# Side-chain changes in a nanobody against a PilT domain protein

Target, the PilT protein domain protein from Actinomycetes: MITRTVLLDTNALLWLTAAPNKMSPQVLELLATPSTELVVSAASAWEVSIKTNTGKLPGGQALLSVWDETISNLRAETIAIDSADAIMAGALPWPHRDPFDRMLITQAARRALTLATSDPIMIQGALSPTIDTRRDT

Starting nanobody, numbered sequentially along its chain: EVQLVESGGGLVQAGGSLRLSCVASGITDDERSGAWYRQPPGNERDWVATIGNDYIFLADSVKGRFTVSRDNAKNTLYLQMNSLEPEDTATYYCWDIDRQIWGQGTLVTVSS

Predicted starting complex, target first:
Amino acid sequence: MITRTVLLDTNALLWLTAAPNKMSPQVLELLATPSTELVVSAASAWEVSIKTNTGKLPGGQALLSVWDETISNLRAETIAIDSADAIMAGALPWPHRDPFDRMLITQAARRALTLATSDPIMIQGALSPTIDTRRDT
Amino acid sequence: EVQLVESGGGLVQAGGSLRLSCVASGITDDERSGAWYRQPPGNERDWVATIGNDYIFLADSVKGRFTVSRDNAKNTLYLQMNSLEPEDTATYYCWDIDRQIWGQGTLVTVSS
Repeated sequence: MITRTVLLDTNALLWLTAAPNKMSPQVLELLATPSTELVVSAASAWEVSIKTNTGKLPGGQALLSVWDETISNLRAETIAIDSADAIMAGALPWPHRDPFDRMLITQAARRALTLATSDPIMIQGALSPTIDTRRDT
Repeated sequence: EVQLVESGGGLVQAGGSLRLSCVASGITDDERSGAWYRQPPGNERDWVATIGNDYIFLADSVKGRFTVSRDNAKNTLYLQMNSLEPEDTATYYCWDIDRQIWGQGTLVTVSS
């Protein structure tokens, strides 16, 4: 079943904005379709900021400087992190400890969003529908 | 072929109760992990509850009124809905986490 509202994980956001050729052509076409609503979490902004400031994301400062414009150009909606998101994300009995991944899985489940990701750990741990961005749908 | 079939919906007066069932056909494992979502008429689909191996999460709007459970012998997830309000009117959908499939939905209408 094709969903119309998709939460991008952080890597999917980076691929879509800077390396779309890494996505499968079918997924890229789906995400570009006008009826597909894209969603970006504050958790991804937080993750990008941390990785940029620790030297783990080349080009991150440029992205951060135009973050709002980048999101607007994707016609994406942003979502904040609320306490219910945080409480559930912290309580997941998932052995994967990355706090950003736990937040994204939580927000997708709680908001009935499909999670777009290339990470098999995220696909396996997701609590809502996923799109594997490396594979045709 | 695995299919999910929701049942138990219907018309109920405010304050009433309903129990929804989600039966998984065509599977042989005996443990279900899944979620309940609902789509009010003319609105986006909302999350209601998630049940996994060792956890249950409920949306704030239904805490204290709804509970989720499963019967592994019947490959069935349940949503018990108590103290129903007109705002609970929606088509309720079951989502299976492991197989990543939706059911067809069951309509719940709560009259004032």

All structures and outcomes here were computed predictions, and none was confirmed by experiment.

## Ile97Lys

For binding to the target, Ile97Lys was predicted to be highly beneficial. In the binder's CDR3 loop, isoleucine had only grazed target Ala126 and Leu127, whereas lysine hydrogen-bonded to the backbone of target Gln124 and Ala126. Its long, amine-tipped side chain probably satisfied carbonyl oxygens that a hydrocarbon could not. Binder Tyr55 also gained contact with target Leu127, and a like-charge approach between binder Glu44 and target Glu37 disappeared. This candidate became the working design.

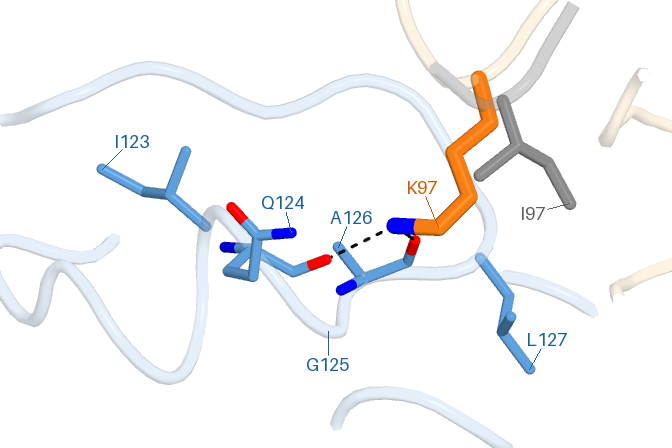
Ile97Lys beside target Gln124, Ala126 and Leu127, with the old side chain gray, the new one orange and target residues blue. Dashes in these pictures mark polar contacts in a single prediction; the text follows the consensus of the predictions, so the two can differ.

## Tyr55Arg

For Tyr55Arg, the model expected binding to fall. The CDR2 tyrosine had rested against target Pro93 and Leu127, but arginine merely brushed target Ala91, suggesting that this nonpolar patch preferred a ring to a flexible, charged chain. Binder Gln100 also lost its hydrogen bond to target Thr130. The change was dropped.

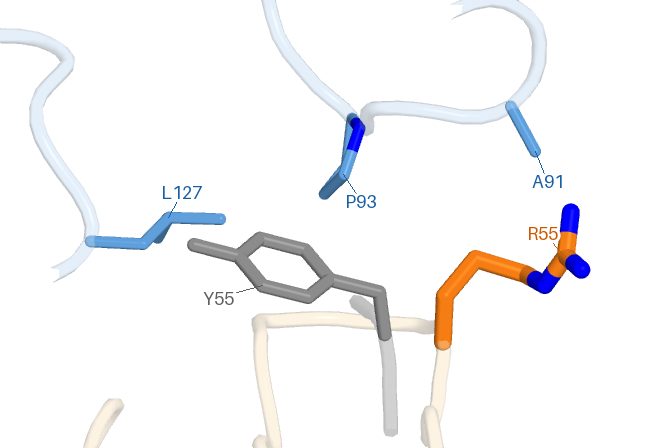
Tyr55Arg with target Ala91, Pro93 and Leu127.

## Thr50Ser and Phe57Tyr

Relative to the working design, the candidate with Thr50Ser and Phe57Tyr was predicted to bind far worse. In CDR2, either residue at position 50 only skimmed target Leu127. Phe57 had lain against target Met88, Ala91 and Leu92, and tyrosine exchanged Ala91 for Pro93 and Leu127. Binder Tyr37 and Gln100 lost hydrogen bonds to the target. The added hydroxyl may have disturbed the fit, although the two changes were not separated. Neither was kept.

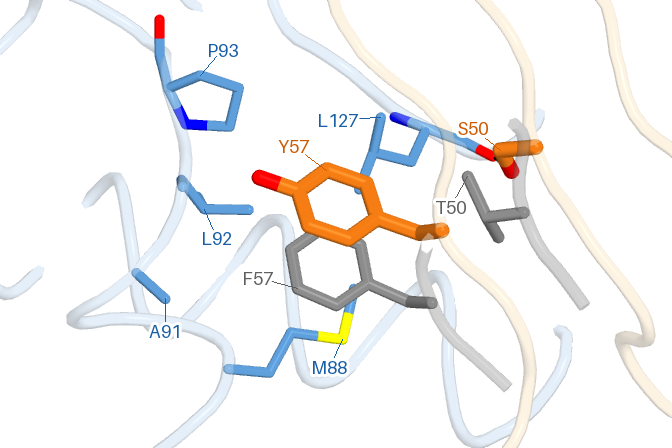
Phe57Tyr and Thr50Ser with target Met88, Ala91, Leu92, Pro93 and Leu127.

## Phe57Ser

In the model, Phe57Ser seemed to strongly disfavor complex formation. With the ring that had covered target Met88, Ala91 and Leu92 removed, the nanobody could no longer be placed reliably. Because this change came alone, it suggested that a large hydrophobic side chain here anchored the interface. Phe57 stayed.

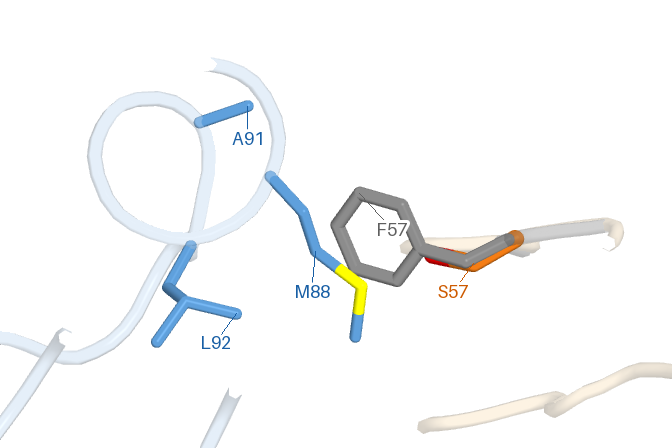
Phe57Ser laid onto the earlier pose, with target Met88, Ala91 and Leu92.

## Asn53Glu, Tyr55Phe and Ile56Thr

The computed verdict on Asn53Glu, Tyr55Phe and Ile56Thr was that together they stabilized binding. CDR2 positions 53 and 56 had no consistent target partner before or after. Phe55 kept the tyrosine's contact with target Pro93 but not Leu127, and binder Gln100 lost its hydrogen bond to target Thr130. These contacts did not explain the gain. All three changes entered the working design.

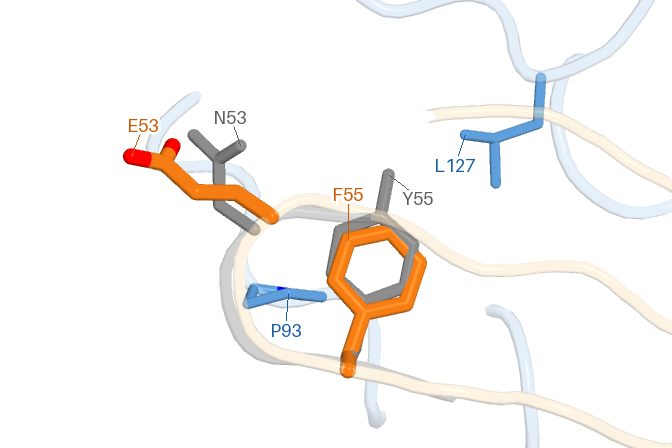
Tyr55Phe and Asn53Glu with target Pro93 and Leu127.

## Gln100Asp

Gln100Asp made the predicted interaction neither appreciably stronger nor weaker. The CDR3 glutamine had lightly touched target Ser128, Pro129 and Thr130. Aspartate settled against Pro129 and hydrogen-bonded to the Thr130 backbone, while binder Tyr93 lost contact with target Met1. The new bond brought no evident net benefit, and the working design stood.

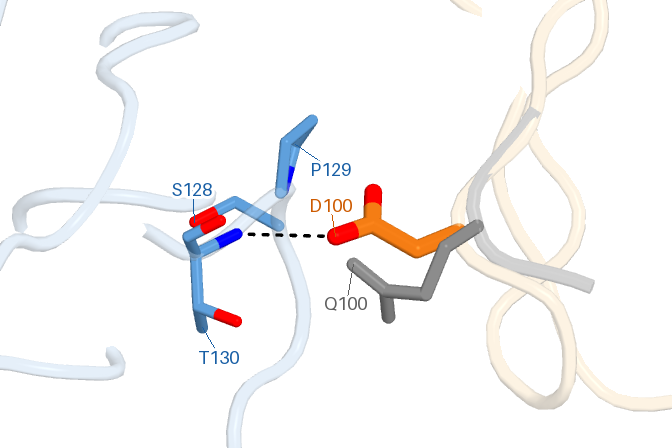
Gln100Asp with target Ser128, Pro129 and Thr130.

## Phe57Val and Trp95Gln

For binding, Phe57Val with Trp95Gln was predicted to be very harmful. Phe57 had covered the patch around target Met88, and Trp95 in CDR3 had lain along target Leu127, Ser128 and Pro129. No dependable arrangement of the complex emerged, plausibly because two broad nonpolar surfaces had gone at once. Both aromatic residues were retained.

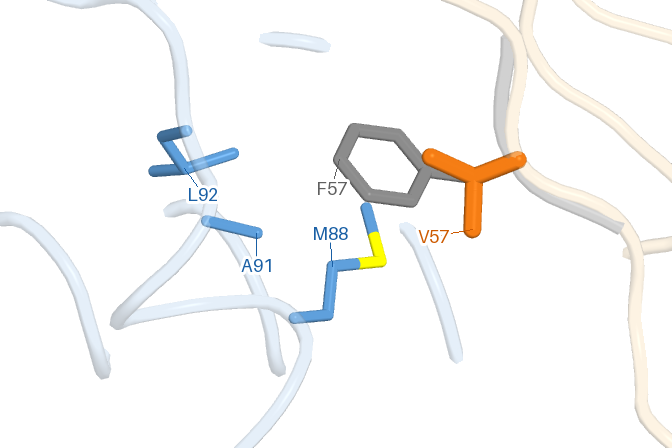
Phe57Val superimposed on the earlier pose, with target Met88, Ala91 and Leu92.

## Phe55Ser, Lys97Asn and Gln100Thr

With Phe55Ser, Lys97Asn and Gln100Thr, binding was expected to fall sharply. The candidate gave up the ring against target Pro93, the amine bonded to the backbone of target Gln124 and Ala126, and a glutamine with only marginal contacts. Its position on the target was uncertain, so the damage could not be apportioned. It was discarded.

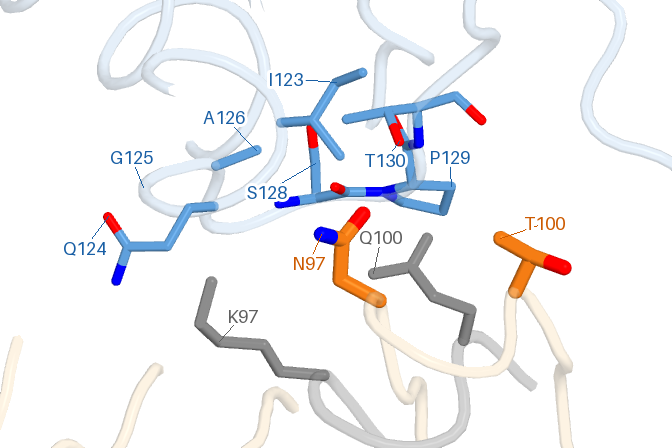
Lys97Asn and Gln100Thr laid onto the earlier pose, with target Gln124, Ala126, Pro129 and Thr130.

## Arg32Asn, Asp54Ser and Gln100Asp

By the model's estimate, the candidate with Arg32Asn, Asp54Ser and Gln100Asp probably bound worse than the working design. Position 32 in CDR1 engaged the target in neither form, Ser54 in CDR2 gained a faint touch on target Pro93, and Asp100 met target Pro129. Since Gln100Asp alone had been neutral, suspicion fell on the other changes, but the contacts offered no cause. None was adopted.

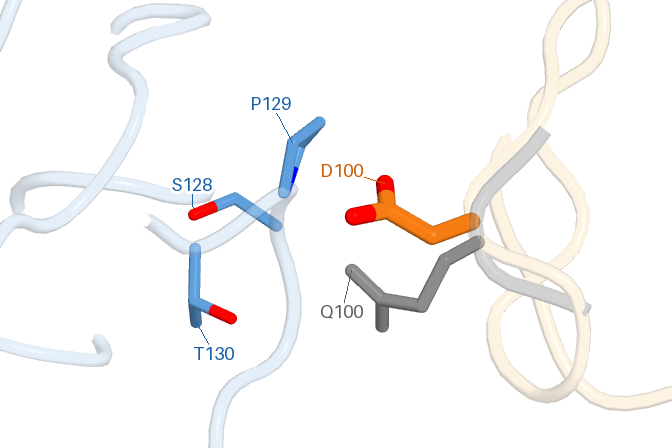
Gln100Asp beside target Ser128, Pro129 and Thr130.

## Gly52Val and Gln100Asp

Gly52Val with Gln100Asp seemed to favor formation of the modelled complex. In CDR2, where glycine had made no lasting contact, valine reached both target Pro93 and Leu127. Asp100 again met target Pro129 and bonded to the Thr130 backbone. Binder Glu53 gained contact with target Pro93, binder Lys97 traded its bond to target Ala126 for contact with Leu127, and binder Arg45 left target Ala112.

As Gln100Asp alone had made little difference, valine probably supplied the gain by filling a nonpolar gap, although it may have needed the aspartate. Both changes were carried forward.

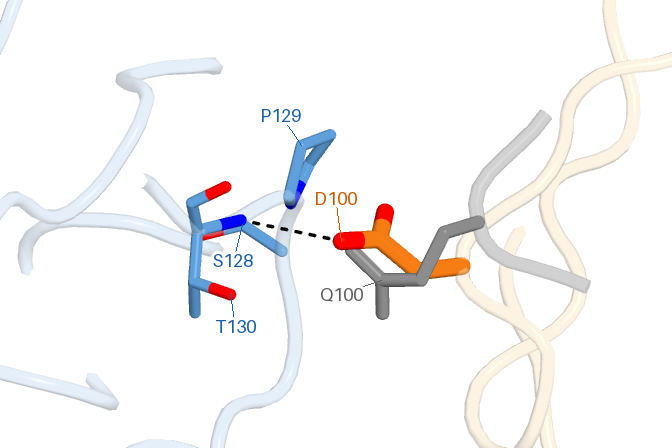
Gln100Asp alongside target Ser128, Pro129 and Thr130.

## Glu53Asp

The predicted verdict on Glu53Asp was essentially neutral. Both acidic side chains lay against target Pro93, suggesting that this CDR2 contact tolerated the loss of a methylene group. The working design kept Glu53.

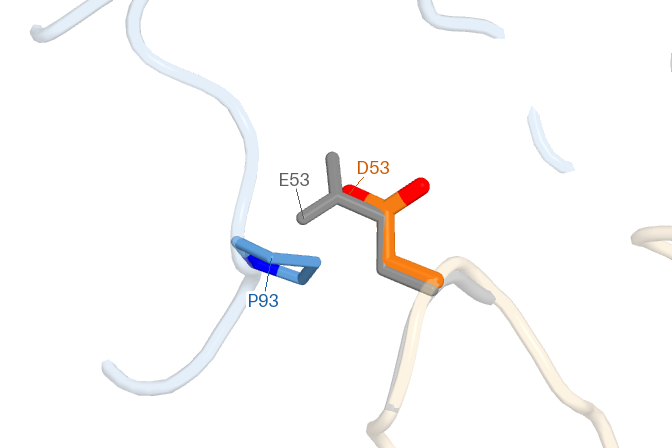
Glu53Asp with target Pro93.

## Lys97Asn and Asp100Ser

Relative to the working design, Lys97Asn with Asp100Ser made the computed interaction weaker. Asn97 still touched target Leu127 but lacked the hydrogen bond to the Gln124 backbone, perhaps being too short. Ser100 lost the aspartate's hold on target Pro129 and Thr130, and binder Trp95 parted from target Leu127. CDR3 appeared to have loosened in several places, and both changes were rejected.

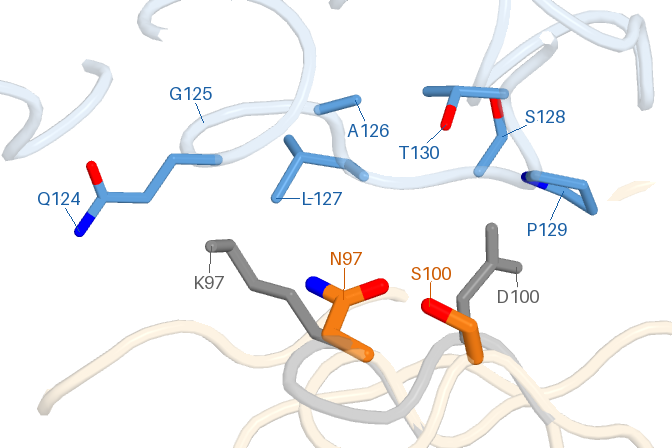
Lys97Asn and Asp100Ser with target Gln124, Leu127, Pro129 and Thr130.

## Phe55Tyr, Trp95Arg and Asp100Glu

For predicted binding, Phe55Tyr, Trp95Arg and Asp100Glu were together severely harmful. Tyr55 preserved the contact with target Pro93. Arg95 kept target Pro129 and hydrogen-bonded to the Ala112 backbone, but abandoned Leu127 and Ser128. Glu100 formed a salt bridge with target Arg4 in place of the bond to Thr130. The nanobody shifted, pulling its Trp47 from target Ala109 and its Trp102 from target Pro129. The new polar links apparently could not repay the disrupted aromatic packing, and the candidate was set aside.

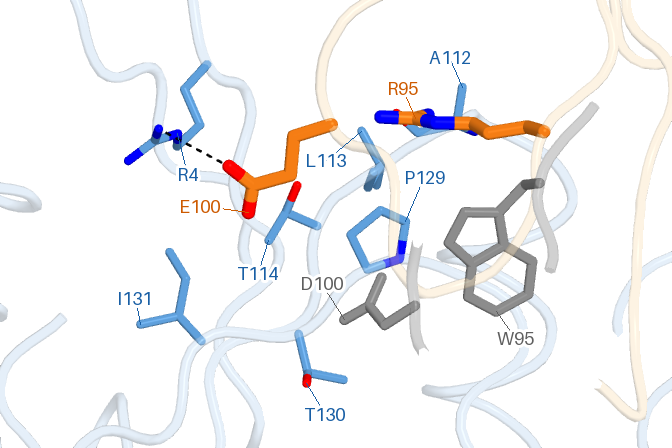
Trp95Arg and Asp100Glu with target Arg4, Ala112, Pro129 and Thr130.

## Phe57Asp and Lys97Leu

For Phe57Asp with Lys97Leu, the model expected binding to drop steeply. It found no trustworthy placement for the candidate. In the earlier geometry, aspartate would have brought a charge to nonpolar target Met88, Ala91 and Leu92, while leucine's side chain could not have bonded to the target Gln124 backbone. Either mismatch could have mattered, and neither change was kept.

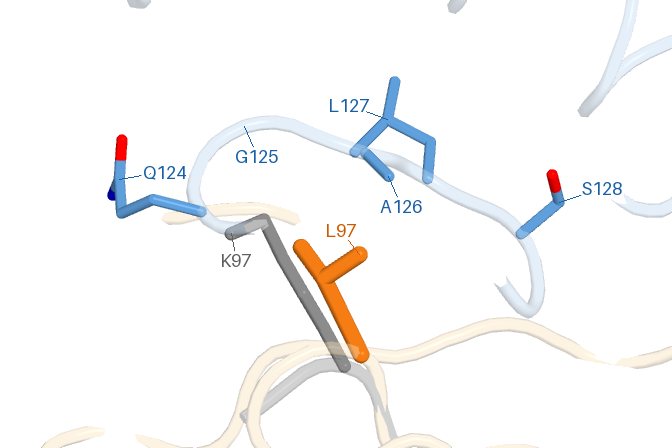
Lys97Leu overlaid on the earlier pose, with target Gln124, Ala126 and Leu127.

## Thr50Phe and Asp100Asn

With Thr50Phe and Asp100Asn, the nanobody probably bound far worse, according to the prediction. Where threonine had only grazed target Leu127, phenylalanine pressed against Met88, Ala109 and Leu127. However, binder Val52 lost target Leu127, binder Glu53 lost target Pro93, and Asn100 lacked the bond to target Thr130. The bulky ring may have crowded its neighbors, though its effect was not isolated. The working design was unchanged.

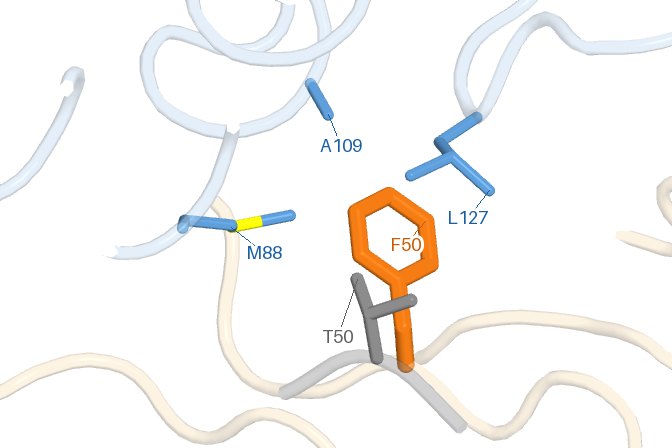
Thr50Phe with target Met88, Ala109 and Leu127.

## Thr50Val and Lys97Gly

Thr50Val with Lys97Gly seemed, in the model, to weigh heavily against complex formation. Valine roughly matched the size of a threonine that had scarcely reached target Leu127, whereas glycine removed the whole side chain that had engaged target Gln124 and Leu127. Losing lysine was the likelier cause, but the paired changes and an unresolved binding geometry left this open. Both were dropped.

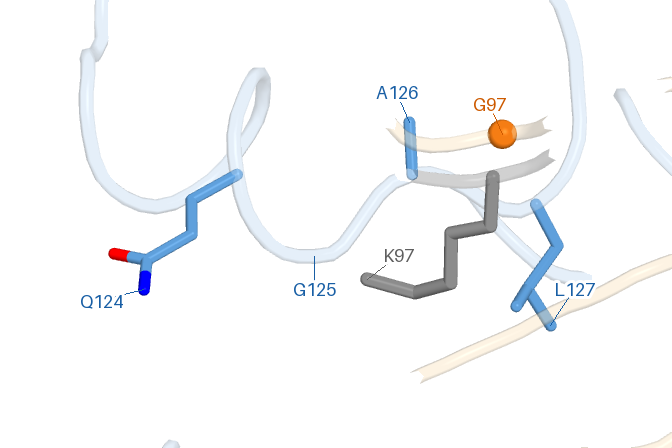
Lys97Gly with target Gln124, Gly125, Ala126 and Leu127.

## Val52Gly, Phe57Pro and Asp100Asn

The computed verdict on Val52Gly, Phe57Pro and Asp100Asn was that they strongly destabilized binding. Gly52 surrendered target Pro93 and Leu127, Pro57 held only Met88 of the phenylalanine's target partners, and Asn100 kept the bond to target Thr130 but lost Pro129. Thinner nonpolar coverage probably contributed, and proline may also have strained the binder's backbone. The candidate was not retained.

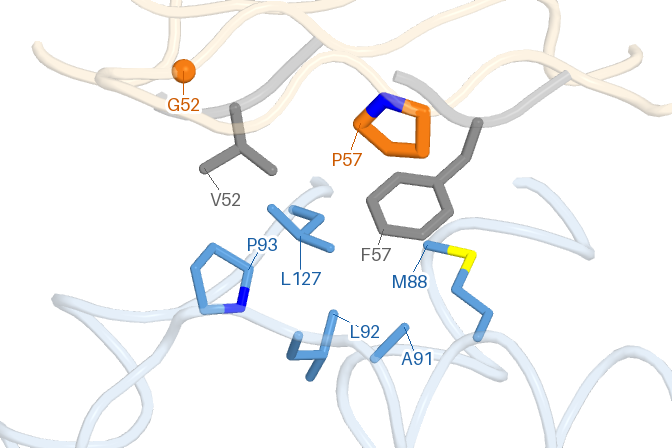
Phe57Pro and Val52Gly with target Met88, Ala91, Leu92, Pro93 and Leu127.

## The final design and the target's preferences

The best design carried Gly52Val, Asn53Glu, Tyr55Phe, Ile56Thr, Ile97Lys and Gln100Asp. It was predicted to bind far better than the starting nanobody, with a confidently modelled interface.

Final sequence: EVQLVESGGGLVQAGGSLRLSCVASGITDDERSGAWYRQPPGNERDWVATIVEDFTFLADSVKGRFTVSRDNAKNTLYLQMNSLEPEDTATYYCWDKDRDIWGQGTLVTVSS

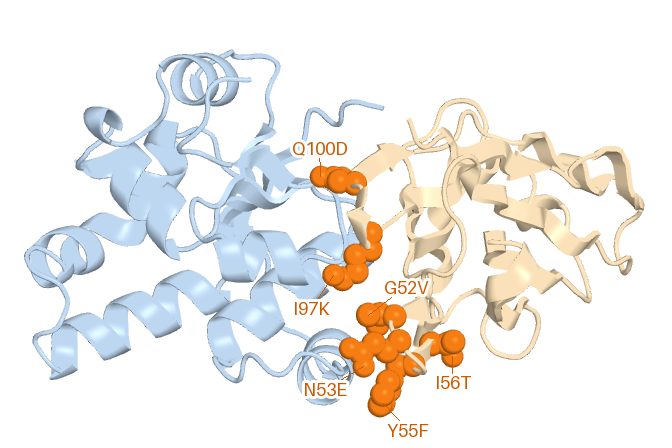
The whole final complex, with the target pale blue, the binder pale orange and side chains that differ from the start as orange spheres.

The predictions favored hydrophobic coverage supported by hydrogen bonds to the target's backbone. The clearest preferences were for phenylalanine at binder position 57, against target Met88, Ala91 and Leu92, and lysine at 97, reaching the target Gln124 backbone. Combined changes also supported valine at 52 against target Pro93 and Leu127, an aromatic ring at 55 against Pro93, and tryptophan at 95 along target Leu127 to Pro129. Binder position 53 accepted either acidic residue, and aspartate at 100 bonded to target Thr130 without helping by itself.

The binder's framework completed the interface, although these residues were never varied. Tyr37 bonded to the target Ala109 backbone, Trp47 met target Met88, Ala109 and Arg110, and Trp102 met target Pro129.

The predictions disfavored candidates with small or charged replacements for the rings at binder positions 55, 57 and 95, or with shorter residues at 97. Every candidate that replaced Thr50 also fared much worse, though always with a second change. Extra contacts, even a salt bridge, did not pay when the established packing was disturbed.